The surface this nanobody covered on the DUF2969 domain-containing protein from Apilactobacillus was made up of a stretch of beta strands, a neighbouring helix and a few loop residues, with aliphatic and acidic side chains lying side by side. Nothing was tested in an assay: the structures and all effects on binding are a model's predictions.

Target sequence: MSKGKKNIEVTLDTQNVNGEEREVLFVGKQEVGFIRQMDEEKFEAVFDEDNVFKAKSLDEGIELLISQYNLHKG

Starting nanobody: EVQLVESGGGVVQPGRSLRLSCAASGFSLSNYNNHWVRQAPGKGLEWIGNIRTSGIIVYNPSLKSLVTISRDDSTNTLYLQMNSLRAEDTAIYYCARSRDSYTYDVGYFDYWGKGTLVTVSS

Numbering runs sequentially along each chain and follows no antibody scheme. The starting design could not be placed on the target with any confidence. Each candidate was made from the best design so far and compared with it.

Y to K at position 104, in the binder's CDR3, came out ahead in the prediction. The nanobody now settled into a defined pose, with the lysine hydrogen-bonding to the target's T14 and forming a salt bridge with its E23. A flexible, positive side chain presumably suited that polar, acidic spot better than tyrosine had. K104 was carried forward.

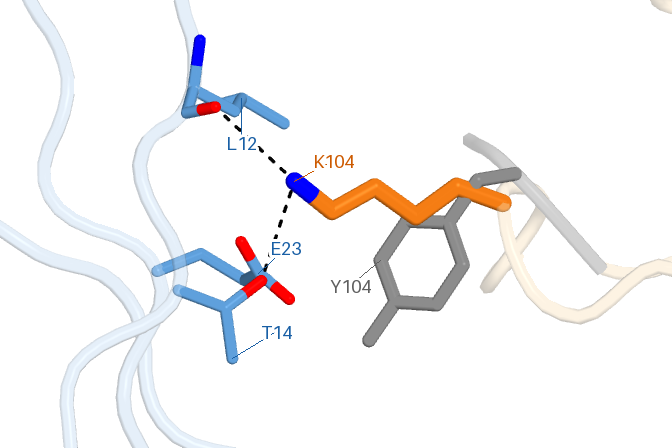
Y to K at position 104 beside target L12, T14 and E23, with the old side chain gray, the new one orange and the target's residues blue. In every panel, a dashed line is a polar contact in that particular model; the discussion ignores those that don't recur across predictions.

In CDR2, R to L at position 52 was computed to be strongly favorable. The arginine had rested against the target's D59 and formed a salt bridge with it. Leucine gave up that charge pair, stayed against D59 and also reached I62 on the same helix. The binder's S54, G55 and I56 picked up contacts with target E63, N7 and V10 respectively, while its P61 left target T11. A nonpolar side chain of this shape may have let the whole loop sit more closely, and L52 was kept.

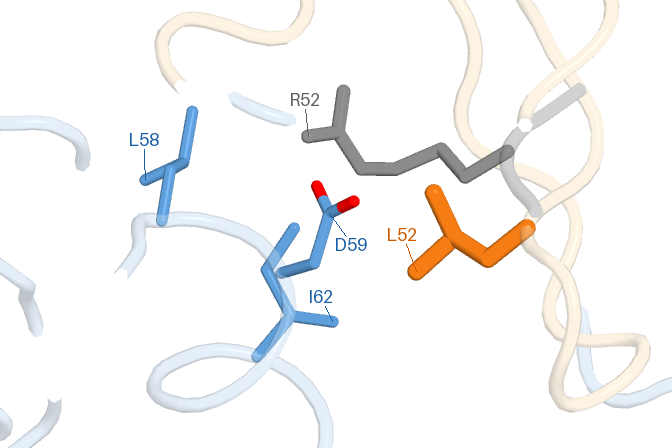
R to L at position 52, with target L58, D59 and I62.

Combining N to A at position 33, in CDR1, with K to H at position 104 came out about level in the prediction. Alanine lost the hydrogen bond to target D59. Histidine abandoned the lysine's partners, target L12, T14 and E23, and instead lay against L58 and bonded to D59 on the helix. Other contacts shifted too, including a new backbone bond between binder S101 and target L58. Gains and losses may have cancelled, and neither replacement was retained.

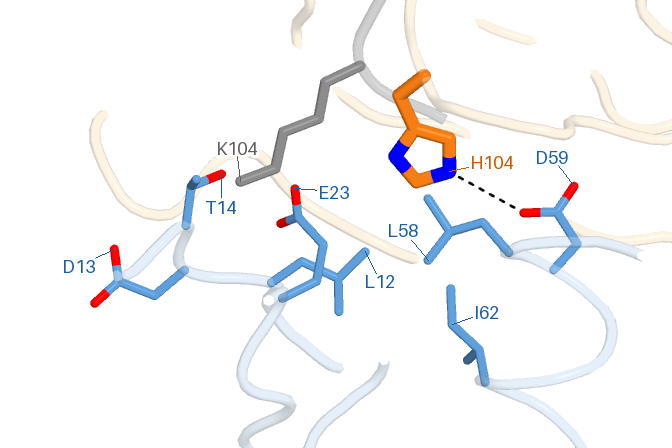
K to H at position 104, among target L12, T14, E23, L58 and D59.

I to V at position 57, in CDR2, came out behind in the prediction. Like isoleucine, valine lay against the target's N7 and E9 and paired its backbone with I8 and V10, as adjacent strands do in a sheet. The only contact lost was the hydrogen bond from the backbone of binder G55 to target N7, so the shorter side chain perhaps supported that turn less well. I57 stayed.

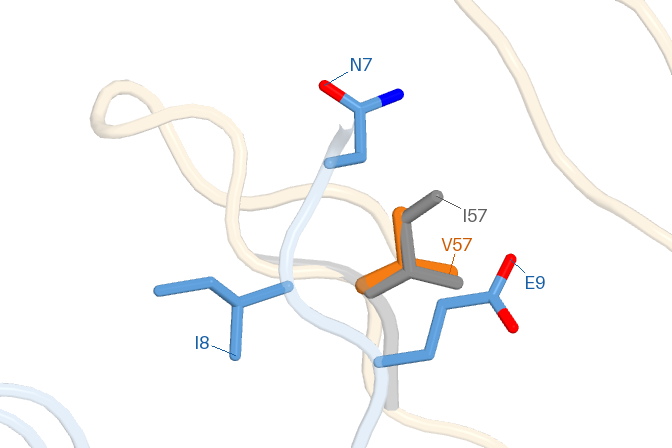
I to V at position 57, next to target N7, I8 and E9.

A candidate carrying I to Y at position 57 and K to L at position 104 was computed to be very unfavorable. No reliable pose remained. A bulky ring might have disturbed the backbone pairing around position 57, and leucine could not reproduce the lysine's polar bonds to target T14 and E23. The two effects could not be separated, and both replacements were dropped.

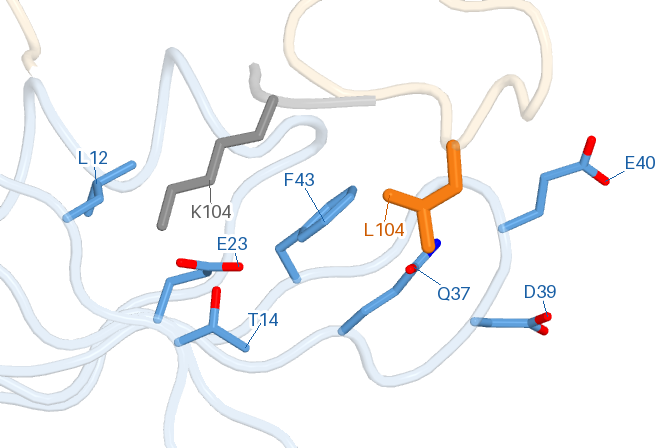
K to L at position 104, laid onto the earlier design's pose, with target residues including L12, T14 and E23.

I to N at position 51 together with L to R at position 52 came out far behind in the prediction. The binder's I51 had only grazed target N7, and asparagine made no consistent contact. Arginine recovered its salt bridge with target D59 but lost I62, while the binder's N33, S54 and G55 each lost a contact. This agreed with the earlier comparison at position 52, although a polar residue at 51 may have added to the cost. The pair was set aside.

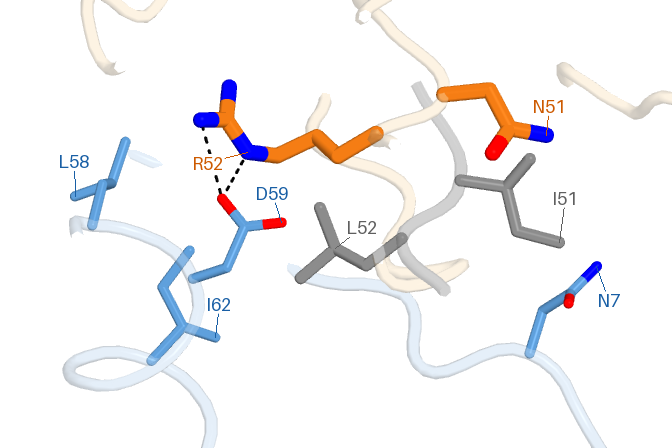
I to N at position 51 and L to R at position 52, with target N7, L58, D59 and I62.

Further along CDR2, Y to I at position 59 was computed to be favorable. Isoleucine preserved the tyrosine's packing against target E9 and its backbone pairing with V10, but could not hydrogen-bond to E9. The binder's framework T68 took up that role, its K64 bonded to the backbone of target G28, and its I56 gained contact with target I8. Possibly the smaller, strand-favoring side chain allowed the framework to approach. I59 became part of the best design so far.

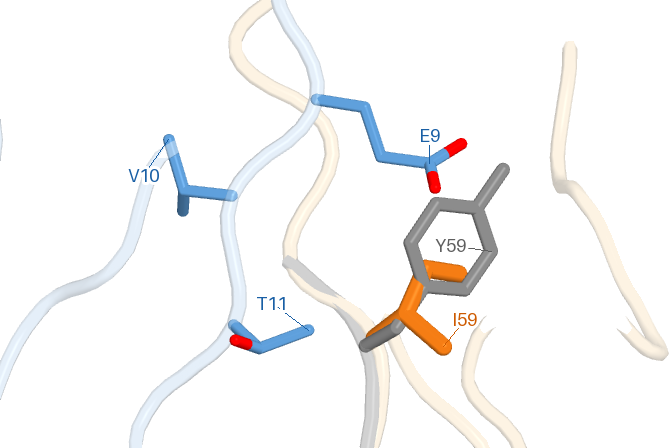
Y to I at position 59, alongside target E9, V10 and T11.

With I to L at position 57, the prediction was essentially unchanged. Leucine maintained the same packing and backbone pairing along the target's N7 to V10. Elsewhere, binder Y102 gained contacts with target L12, L58 and D59, while binder S54 lost its bond to E63 and binder K104 lost contacts with L12 and T14. Given the valine result, side-chain size seemed to matter more here than branching. Isoleucine remained in place.

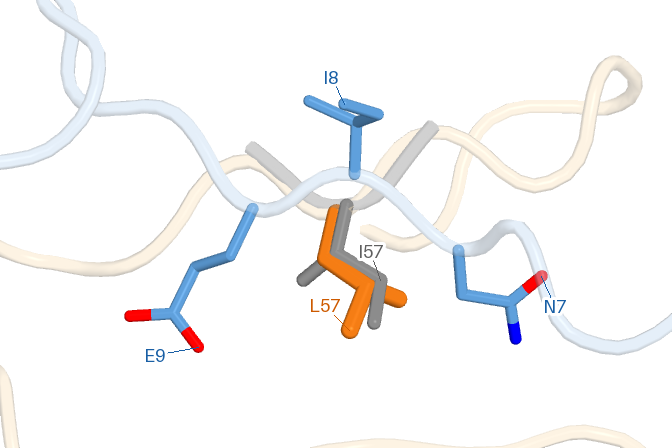
I to L at position 57, with target N7, I8 and E9.

L to V at position 52 came out well behind in the prediction. Where leucine had pressed against the target's D59 and I62, valine merely brushed D59 and E63, and binder K104 also lost its packing against target L12. Valine was probably too short to reach I62, so being hydrophobic was not enough, and it was not kept.

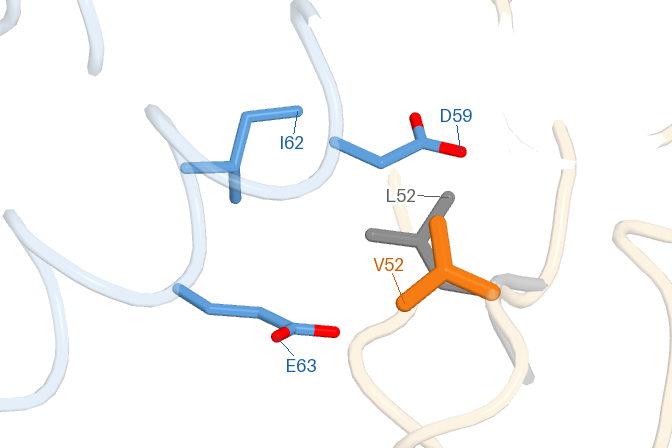
L to V at position 52, facing target D59, I62 and E63.

At the same site, L to H at position 52 was computed to be highly unfavorable. The nanobody no longer had a dependable placement, leaving no new contacts to inspect. A flat, polar ring was plausibly a poor substitute for leucine against the target's I62, and L52 stayed.

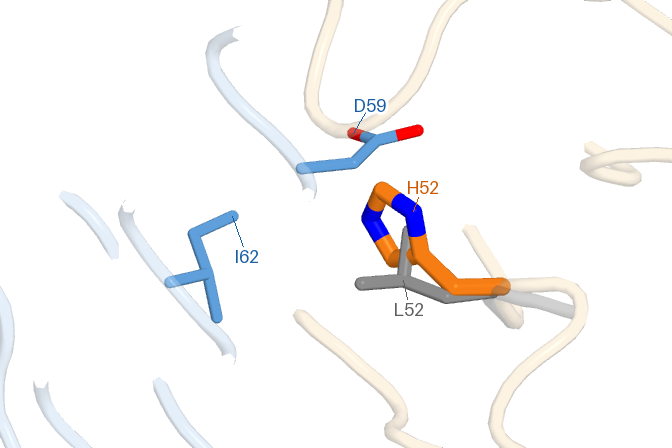
L to H at position 52, superimposed on the earlier design's pose near target D59 and I62.

V to K at position 58, in CDR2, paired with Y to R at position 102, in CDR3, came out far behind in the prediction. Valine had nestled against the target's V10 and L12, whereas tyrosine had only skimmed its Q37, E40 and F43. The candidate had no convincing pose and was discarded. Putting a charge against the two nonpolar residues was a likely cause, but the arginine could not be ruled out.

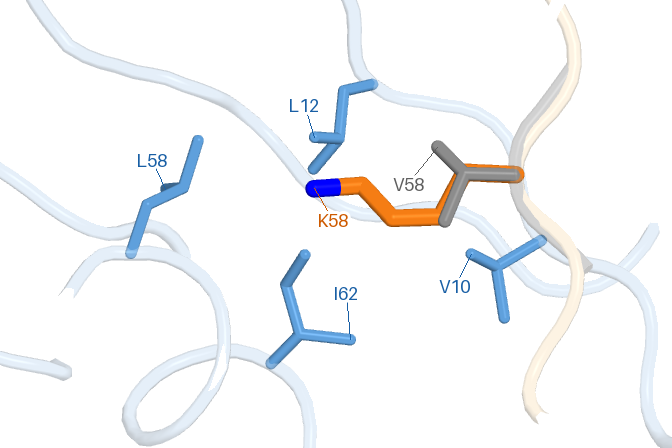
V to K at position 58, laid onto the earlier design's pose, with target V10, L12, L58 and I62.

On its own, V to Y at position 58 was computed to be strongly unfavorable. Again the binder could not be positioned reliably. Since tyrosine is uncharged, the result suggested that the space beside target V10 and L12 had little room for a large, polar-tipped ring. Valine was retained.

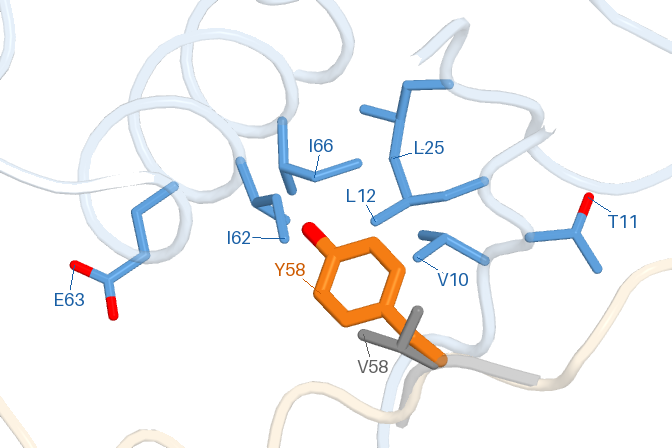
V to Y at position 58, overlaid on the earlier design's pose among target residues including V10, L12, I62 and I66.

The candidate with S to G at position 54, in CDR2, came out behind by a wide margin in the prediction. Serine had both touched and hydrogen-bonded to the target's E63, and with glycine no trustworthy pose emerged. The missing hydroxyl, a more flexible loop or both could have been responsible. S54 stayed.

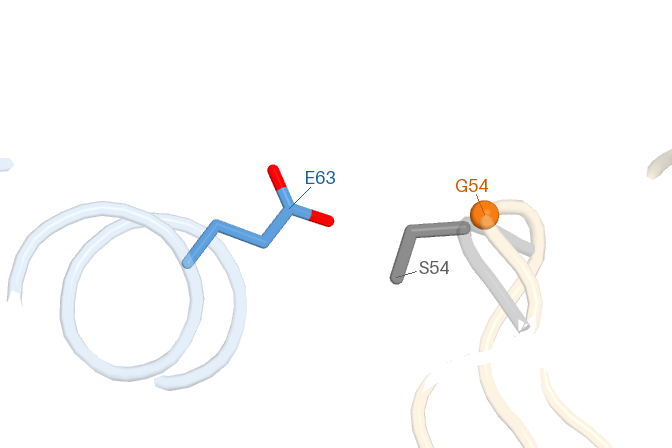
S to G at position 54, placed on the earlier design's pose beside target E63.

N to L at position 33 and S to G at position 101, in CDR1 and CDR3, were together computed to be favorable. Leucine surrendered the asparagine's hydrogen bond to target D59 and made only glancing contact with it. Serine had sat loosely by the target's S57, L58 and D59, whereas glycine bonded to D59 through its backbone. Binder S54 lost its packing against target E63. Glycine may have helped CDR3 fit the start of the helix, but neither replacement was tested alone. Both were carried forward.

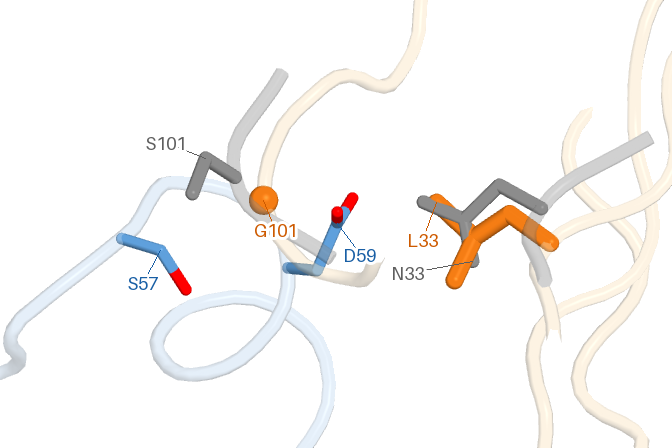
N to L at position 33 and S to G at position 101, with target S57 and D59.

L to I at position 52 with T to P at position 103, in CDR3, came out behind in the prediction. Isoleucine leaned on the target's D59 and E63 instead of I62. Threonine had packed against target L58 and bonded to D59, while proline, which has neither a hydroxyl nor a backbone NH, found no lasting partner. The bonds from binder G55 to target N7 and from binder K104 to target T14 also disappeared. Either replacement could have contributed, and neither was kept.

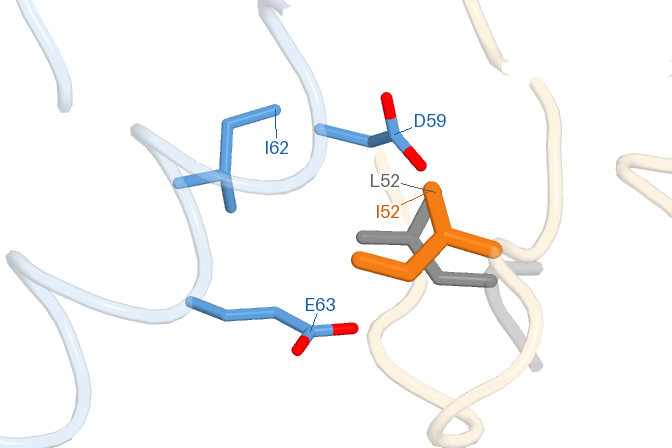
L to I at position 52, beside target D59, I62 and E63.

T to S at position 103 was computed to be unfavorable. Serine held the hydrogen bond to target D59 but lost the packing against L58. That pointed to a useful nonpolar contact made by the threonine's methyl group, and T103 remained.

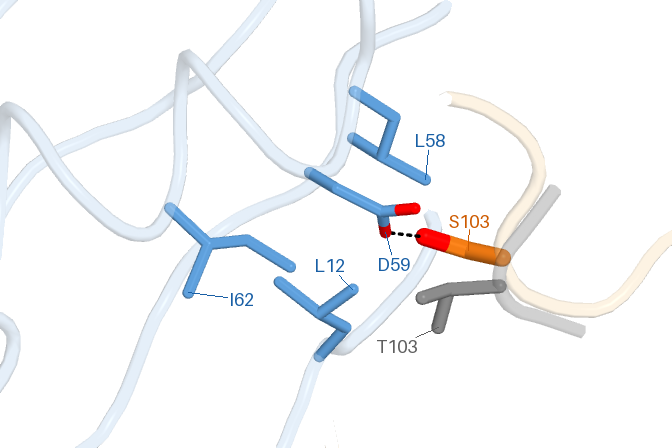
T to S at position 103, with target L12, L58, D59 and I62.

V to A at position 58 came out far behind in the prediction. Alanine scarcely reached target V10 and no longer met L12. The binder's P61 and K104 gained contacts with target D13 and the L12 backbone, and its D100 moved away from the like-charged target D59, but its G101 lost the bond to that residue. Alanine apparently underfilled a site that tyrosine had overfilled, so V58 stayed.

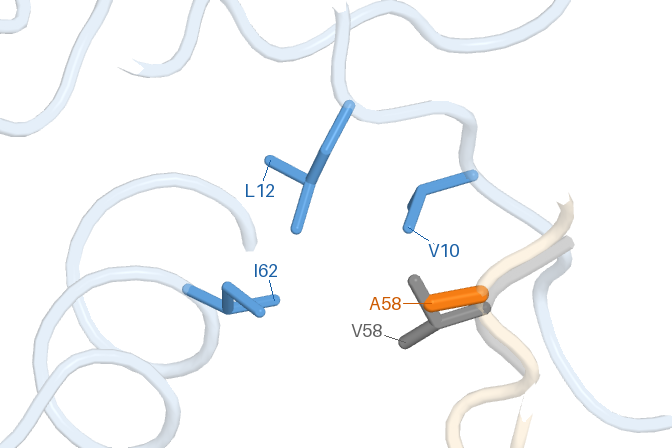
V to A at position 58, near target V10, L12 and I62.

The best design overall carried L33, L52, I59, G101 and K104. It came out far ahead of the start in the prediction, with a confidently modelled interface.

Final nanobody: EVQLVESGGGVVQPGRSLRLSCAASGFSLSNYLNHWVRQAPGKGLEWIGNILTSGIIVINPSLKSLVTISRDDSTNTLYLQMNSLRAEDTAIYYCARSRDGYTKDVGYFDYWGKGTLVTVSS

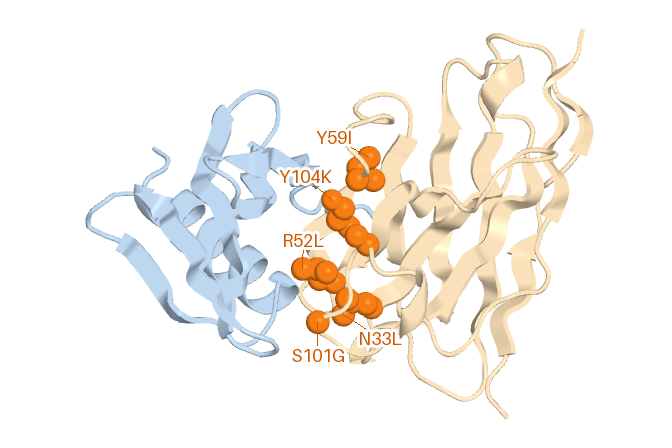
The whole final complex, with the target pale blue, the binder pale orange and the side chains that differ from the start as orange spheres.

For this target, the predictions favored a binder whose CDR2 paired its backbone with target I8 and V10 through positions 57 and 59, while well-fitted aliphatic side chains covered the strand and helix. On the binder, that meant leucine at 52 reaching target I62, valine at 58 against target V10 and L12, isoleucine or leucine at 57, and isoleucine rather than tyrosine at 59. Binder I56, which was never varied, bridged the strand and helix.

Around that core, the predictions favored serine at 54 for target E63, lysine at 104 for target T14 and E23, and threonine at 103 for target L58 and D59. The binder's backbone at 101 and 102 also bonded to D59, with glycine at 101 preferred in combination with leucine at 33. The choices to avoid were arginine, histidine or valine at 52, even where a salt bridge was on offer, a much larger or smaller residue at 58, and trimming the side chains at 54, 57 or 103.